Researcher: The target is a JAB domain-containing protein from Adhaeribacter, possibly just one domain of it: MNKKINTVREIRLQYRSRITREAPVITTSEEAYQVLKNYYDPDYLGIREEIIILYLNNANKVLGVYRGFSGGMTATVVDIRLILAVALKGLSTGIIISHNHPSGSLTASEADKKLTHQLKKAGELFGIKVLDHVIVSPQGTFLSFADEGLL

The starting design is a 67-residue minibinder: SDDDEEEVDELVEVIMAFLRRFGLDDFDDEFVEAMKRRIRRNKKIYAAQVDLLKEFGGFDLDEDEEQ

The predicted pose of the binder on its target:
Amino acid sequence: MNKKINTVREIRLQYRSRITREAPVITTSEEAYQVLKNYYDPDYLGIREEIIILYLNNANKVLGVYRGFSGGMTATVVDIRLILAVALKGLSTGIIISHNHPSGSLTASEADKKLTHQLKKAGELFGIKVLDHVIVSPQGTFLSFADEGLL
Amino acid sequence: SDDDEEEVDELVEVIMAFLRRFGLDDFDDEFVEAMKRRIRRNKKIYAAQVDLLKEFGGFDLDEDEEQ
């Protein structure tokens, strides 16, 4: 269905297959980062913040990716209800949320922590786990909330 | 068992109504059966959330209250 670009919100789930034998399995923060970096445009990592969400099943296989939020990690930009609706529609049980810091800083802001906590609590209501929040730098480094005990 | 299945069916419909509010309304048989299985495994959680799911579907994005 084609929609007018400037008249309605378009919601898309980027889900190429339900479960494939080639879908990545994520068991470490490094593996999460390696999957996530494929979805960030390297030309913009140092320029603007983007938010990328991975949706996973109980076997930690990646079922899909959502790239519909751009900007800071705030409730104005990130719609938690939409994140959970996408997870339910995709039959996901796990979520990895990520965003980049164009400055290269790997320090989680208070806004990052607050939104992550809100998403985690909301997900628990529906049996959906926030498995990690990954901050990505333009220099090929990352911070994992799970590794740092911030989750 | 028949009463349990009626409750599962109702919960699936509530979830589908919530998903329709976001335009996520392409429901095939595989999705419906998978969602039923998920609800059966977690029935207490989903039954406790019925009112919240209905509110999300009916109250979620009406931002014209005021700026």

How does it sit?

Modeller: Binder helix 1 and the following loop lie along the target helix running through Arg81 to Lys89. Helix 2 meets target loop residues Leu91 and Ser92, and helix 3 covers target Leu125 and Phe126. All structures and outcomes here are model predictions, so experiments might show something different.

Researcher: What does p.Phe31Ile do in helix 2?

Modeller: It gives a far poorer predicted binder. Phe31 rests against target Lys89 and Leu91, and with isoleucine the binder cannot be placed reliably. The smaller, branched side chain may not cover that surface.

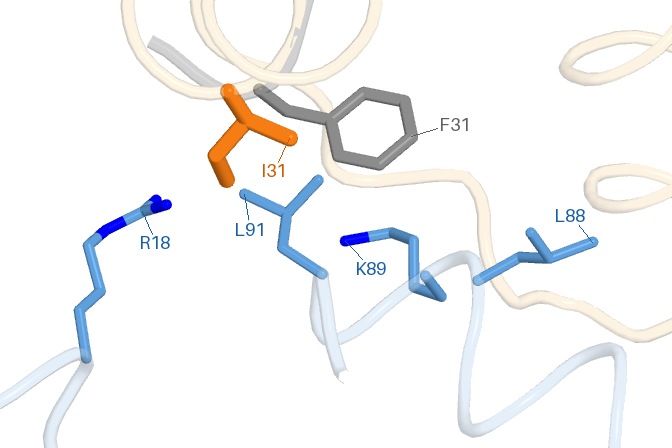
Substitution p.Phe31Ile is overlaid on the earlier pose, old side chain gray and new orange, with target Leu88, Lys89 and Leu91 in blue. Only one of the repeated predictions is pictured each time, with dashes for its possible hydrogen bonds; the text follows the consensus of the predictions, so the two can differ.

Researcher: And p.Phe22Leu, in helix 1?

Modeller: That design is much less likely to bind, by the model. The ring spans target Arg81, Leu82 and Ala85, whereas leucine yields no dependable pose. Hydrophobicity alone seems insufficient.

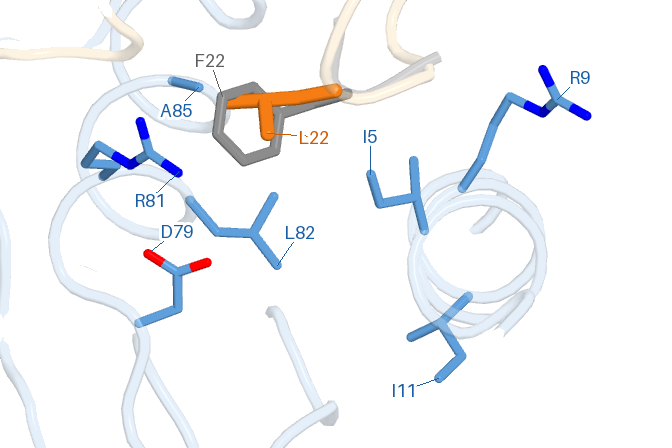
Substitution p.Phe22Leu appears beside target Arg81, Leu82 and Ala85.

Researcher: What about p.Leu19His/p.Asp26Gln?

Modeller: The pair is far inferior by the score. Leu19 in helix 1 touches target Ala85 and Lys89, while loop residue Asp26 makes a backbone hydrogen bond to that lysine. The new complex is uncertain, and neither substitution can be singled out.

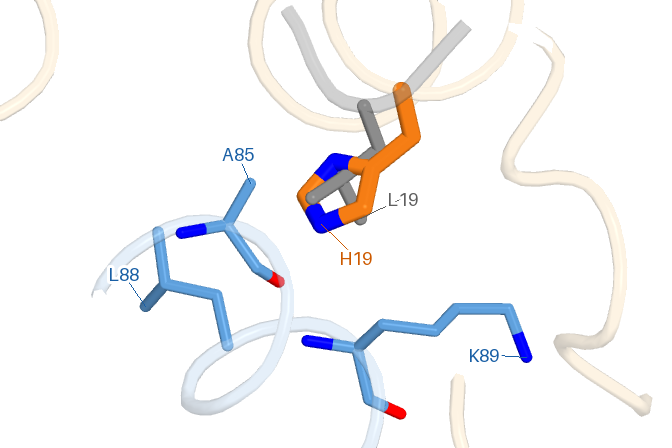
Substitution p.Leu19His is overlaid on the earlier pose near target Ala85, Leu88 and Lys89.

Researcher: How does p.Leu19Ser fare?

Modeller: It is expected to be a much weaker binder, with no settled placement. Small, polar serine probably cannot replace leucine against target Ala85 and the hydrocarbon stretch of Lys89.

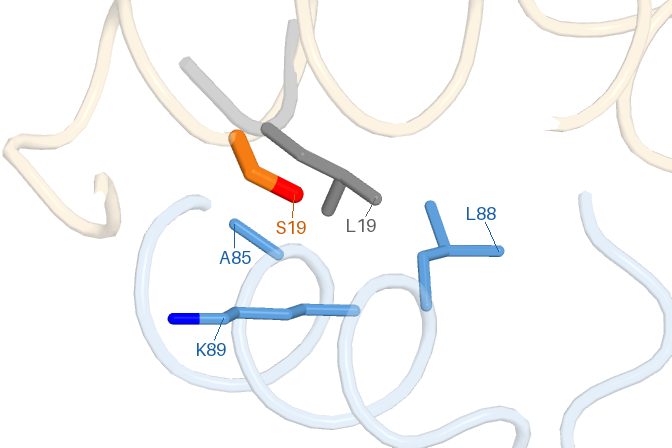
Substitution p.Leu19Ser is shown with target Ala85, Leu88 and Lys89.

Researcher: What happens with p.Tyr46Val in helix 3?

Modeller: The design is a poorer predicted binder. Tyrosine hydrogen-bonds to the backbone of target Phe126, while valine makes no lasting contact, perhaps for lack of reach. Binder Phe56 also loses its packing against Phe126.

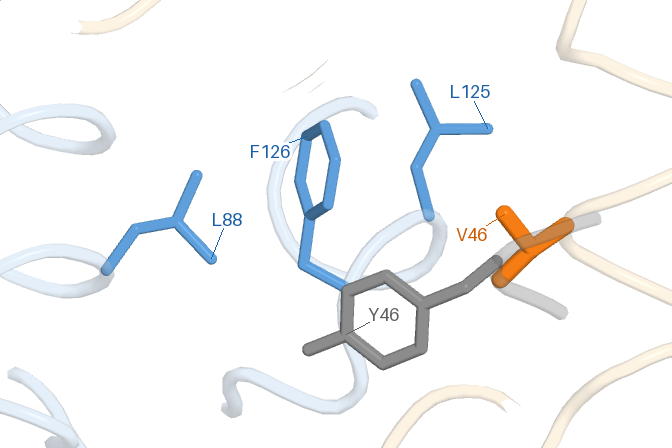
Target Leu88, Leu125 and Phe126 are drawn around p.Tyr46Val.

Researcher: And p.Gly57Ala, further along that helix?

Modeller: It is a better predicted binder and becomes the working design. Neither residue steadily touches the target, though binder Ile45 gains contact with target Leu125. Alanine favors helices more than glycine does, so it may help indirectly by steadying helix 3.

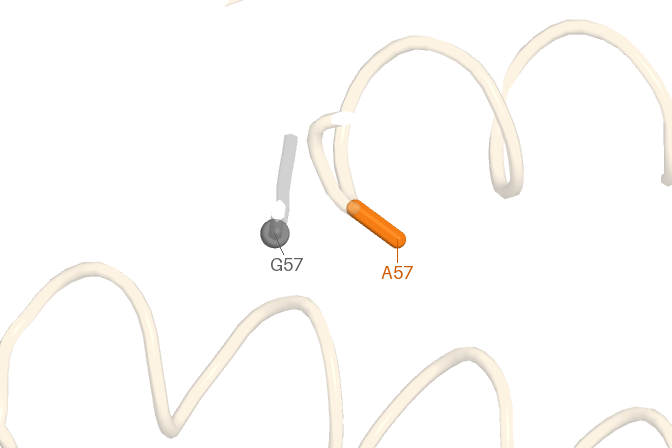
Substitution p.Gly57Ala has no target residue near enough to draw.

Researcher: With Ala57 in place, what does p.Phe22Leu do?

Modeller: It is again far inferior by the score. Without the ring against target Arg81, Leu82 and Ala85, no convincing complex emerges.

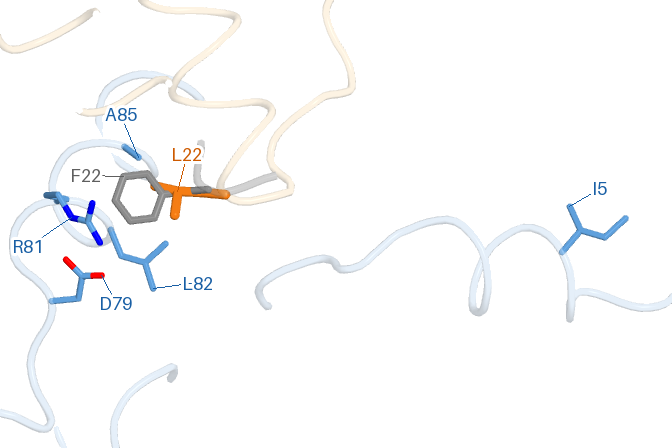
Target Arg81, Leu82 and Ala85 are drawn around p.Phe22Leu.

Researcher: How about p.Tyr46Phe?

Modeller: It is about as likely to bind, by the model, so Tyr46 stays. Phenylalanine loses the hydrogen bond to target Phe126 but still packs against it and adds target Leu88. Set beside valine, this suggests the ring matters more than the hydroxyl.

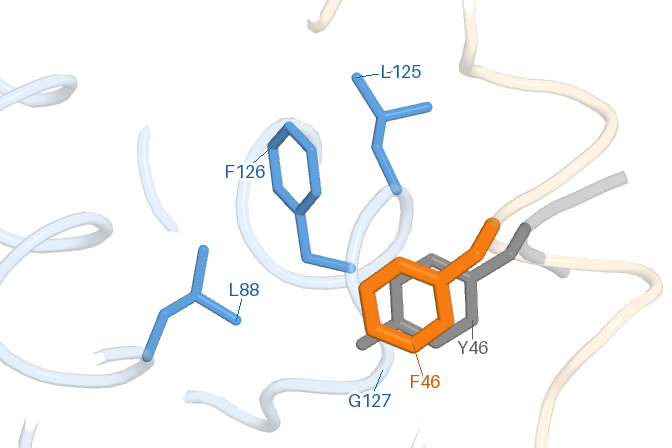
Substitution p.Tyr46Phe appears with target Leu88, Leu125 and Phe126.

Researcher: What comes of p.Phe22Leu/p.Phe31Trp?

Modeller: The design is roughly level by the score and is not carried forward. Leu22 keeps target Arg81 and Leu82 but loses Ala85. Trp31 retains the packing against target Lys89 and Leu91 and adds a hydrogen bond to the Lys89 backbone. Since p.Phe22Leu alone does so badly in the same working design, tryptophan appears to compensate, possibly through that bond.

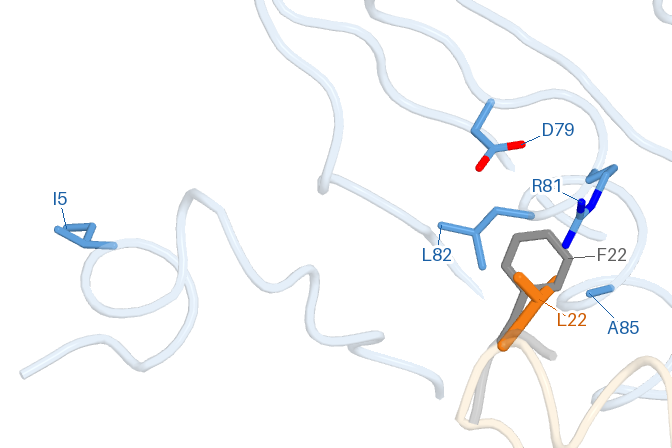
The p.Phe22Leu half of the pair is shown with target Arg81, Leu82 and Ala85.

Researcher: And p.Ala34Gly, in helix 2?

Modeller: This is expected to be a stronger binder, and it becomes the working design. Alanine sits against target Leu91, which glycine only grazes. Binder Met35 now reaches Leu91, while binder Ile45 loses target Leu125. Removing the methyl group may let helix 2 settle differently, outweighing glycine's usual cost in a helix.

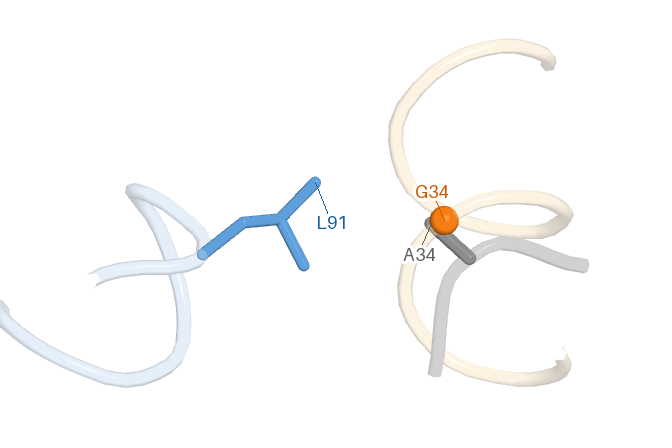
Substitution p.Ala34Gly appears beside target Leu91.

Researcher: What does p.Arg21Lys/p.Gly23Ala do?

Modeller: By the model, it is less likely to bind. Arg21 in helix 1 lies near the like charge of target Arg81, and loop residue Gly23 brushes target Arg9. Neither replacement holds a contact. Easing repulsion should help, so the contacts explain little; perhaps the loop needs glycine's flexibility, but the substitutions are not separated.

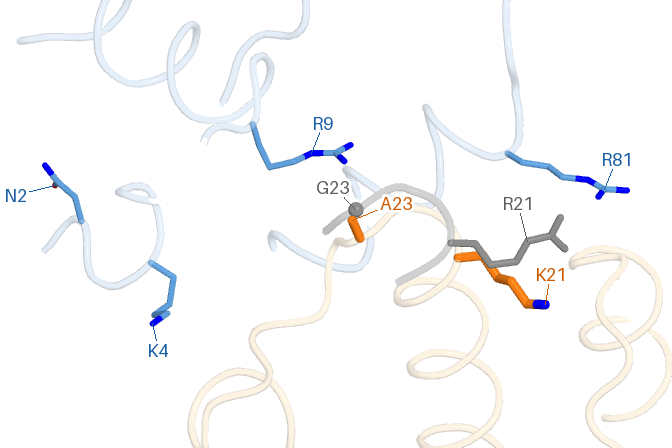
The pair p.Arg21Lys/p.Gly23Ala is shown with target Arg9 and Arg81.

Researcher: How does p.Arg38His in helix 2 compare?

Modeller: It makes a much poorer predicted binder. Arginine here hydrogen-bonds to the backbones of target Ser92 and Phe126, and histidine keeps only the latter. Bridging both probably takes arginine's length and multiple donors.

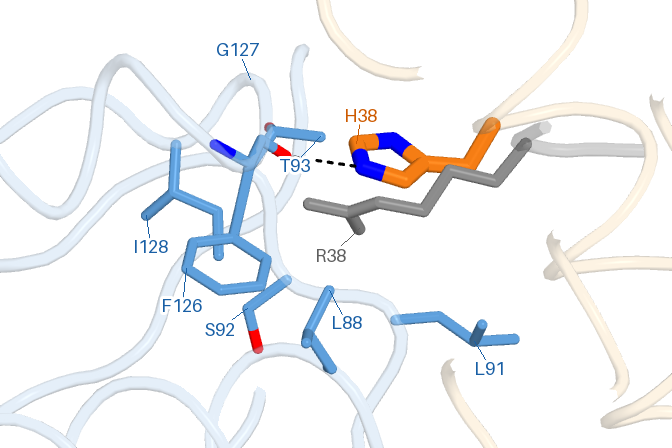
Target Ser92, Thr93 and Phe126 are drawn around p.Arg38His.

Researcher: And p.Ile45Leu/p.Leu61Thr?

Modeller: The pair is superior by the score, and both join the working design. In helix 3, Ile45 touches target Phe126, while leucine reaches Leu125 too. Binder loop position 61 has no stable contact either way. The broader packing is a plausible cause, though neither substitution is tested alone.

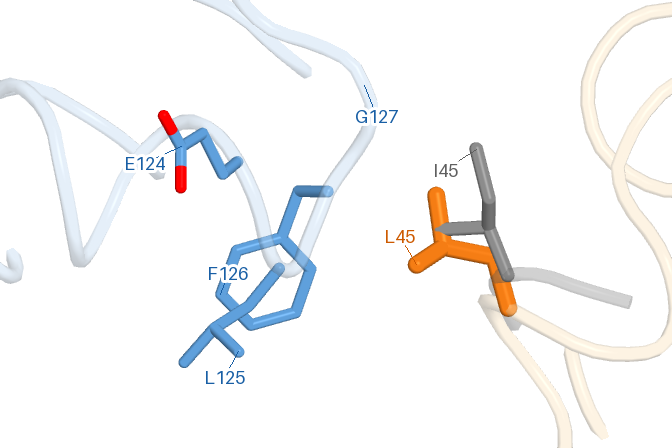
Substitution p.Ile45Leu appears beside target Leu125 and Phe126.

Researcher: What about p.Phe27Leu/p.Arg38Tyr?

Modeller: A much weaker binder is expected. Beforehand, loop residue Phe27 leans on target Lys89 and Arg38 bridges target Ser92 and Phe126. Afterwards, the pose is too uncertain to read contacts from.

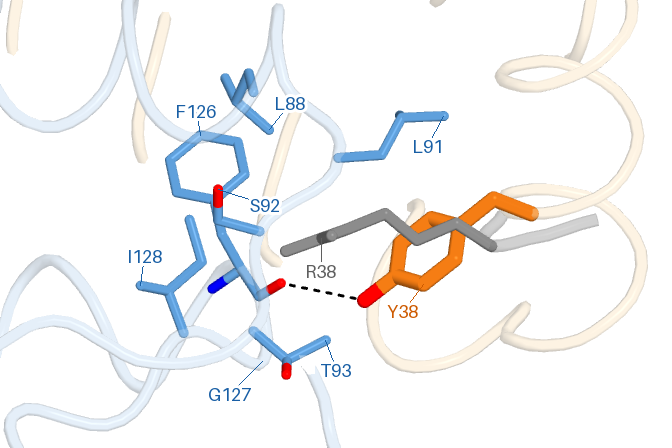
The p.Arg38Tyr half of the pair is shown with target Leu91, Ser92 and Phe126.

Researcher: And p.Arg38Tyr by itself?

Modeller: It too is far inferior by the score, with no reliable pose, so this substitution suffices for a large loss. Like histidine, tyrosine presumably cannot reproduce arginine's bridge.

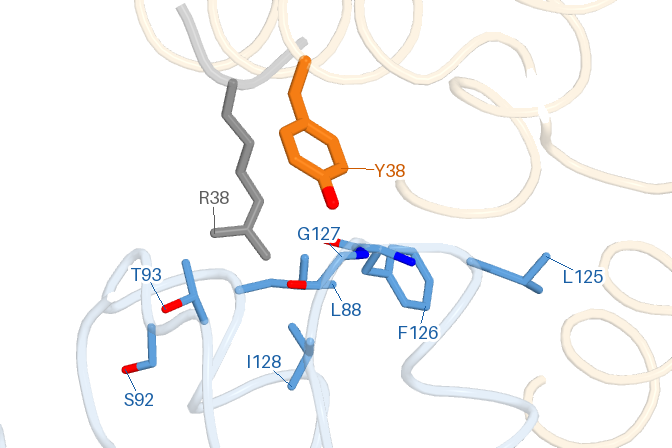
Substitution p.Arg38Tyr appears with target Ser92, Leu125 and Phe126.

Researcher: What happens with p.Leu53Tyr/p.Phe56Arg in helix 3?

Modeller: The model finds it far less likely to bind and cannot place it firmly. Both original residues contact target Phe126, and Phe56 also meets target Arg81. Tyrosine may crowd the patch, or arginine may repel Arg81.

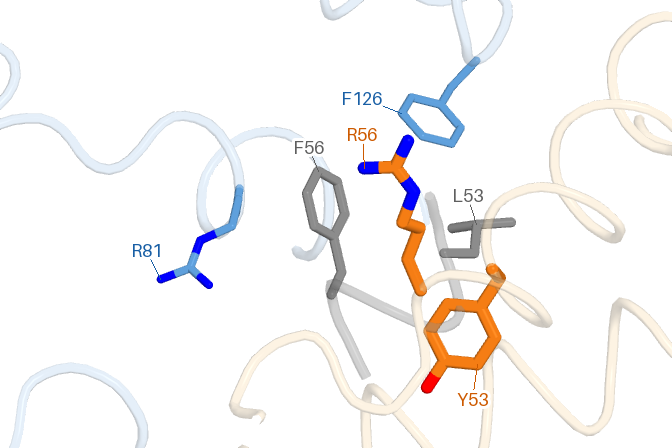
The pair p.Leu53Tyr/p.Phe56Arg is overlaid on the earlier pose near target Arg81 and Phe126.

Researcher: How does p.Tyr46Phe fare in the current working design?

Modeller: It is a comparable predicted binder and is not adopted. It again trades the hydrogen bond to target Phe126 for contact with Leu88, keeping its ring against Phe126.

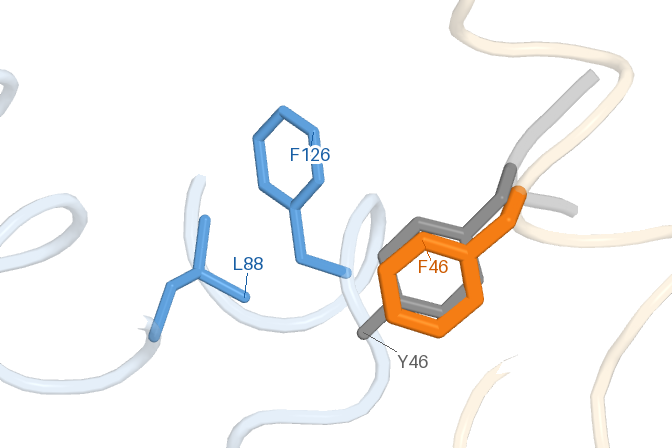
Target Leu88 and Phe126 are drawn beside p.Tyr46Phe.

Researcher: And p.Asp25Gly/p.Gln49Trp?

Modeller: That is a far poorer predicted binder. Glycine removes the loop's salt bridge to target Arg12. In helix 3, Trp49 keeps glutamine's contacts with target Leu125 and Phe126, adds Gly127 and hydrogen-bonds to the Leu125 backbone. Binder Leu52 also gains Leu125. However, target Phe126 loses its hydrogen bond from binder Arg38 and its packing with binder Leu45 and Tyr46. The missing salt bridge, displacement by the bulky indole, or both could be responsible.

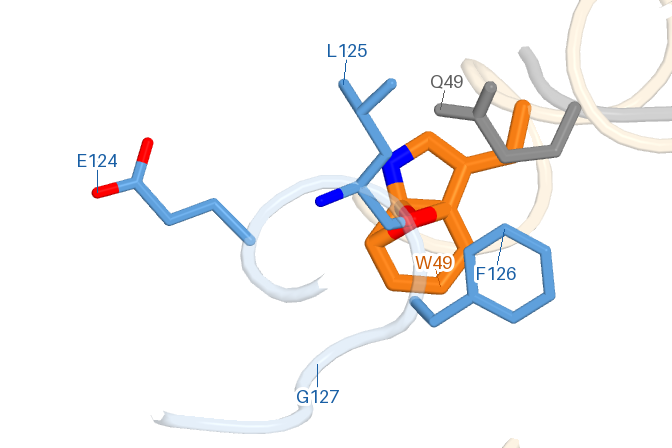
Substitution p.Gln49Trp is shown with target Leu125, Phe126 and Gly127.

Researcher: Which design is best overall?

Modeller: The one carrying p.Ala34Gly/p.Ile45Leu/p.Gly57Ala/p.Leu61Thr is a far better predicted binder than the start, with a confidently modelled interface. Its sequence is: SDDDEEEVDELVEVIMAFLRRFGLDDFDDEFVEGMKRRIRRNKKLYAAQVDLLKEFAGFDTDEDEEQ

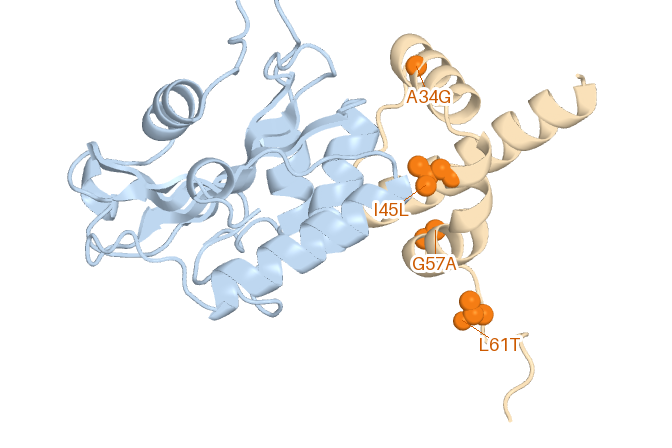
The whole complex shows the target in pale blue and the binder in pale orange, with side chains changed from the start as orange spheres.

Researcher: What does this target want from a binder?

Modeller: The predictions favor hydrophobic cover on two patches. Along target Arg81 to Leu91, that means binder Leu19 and aromatic rings at 22 and 31, with leucine at 22 tolerated only alongside Trp31. Binder Phe18, Leu24, Phe27 and Met35 also pack there, though none is tested individually. Around target Leu125 and Phe126, they favor a ring at binder position 46 and, on evidence from paired substitutions, Leu45, Gln49, Leu53 and Phe56.

Between the patches, they favor binder Arg38 bonding to the target backbone. Binder Gly34 and Ala57 seem to help indirectly, and keeping Gly23 and Asp25 in the loop looks prudent. They argue against serine at 19, branched aliphatic residues in place of the rings at 31 and 46, and rings in place of Arg38. Less certainly, they disfavor extra bulk at 49 or 53 and a positive charge facing target Arg81.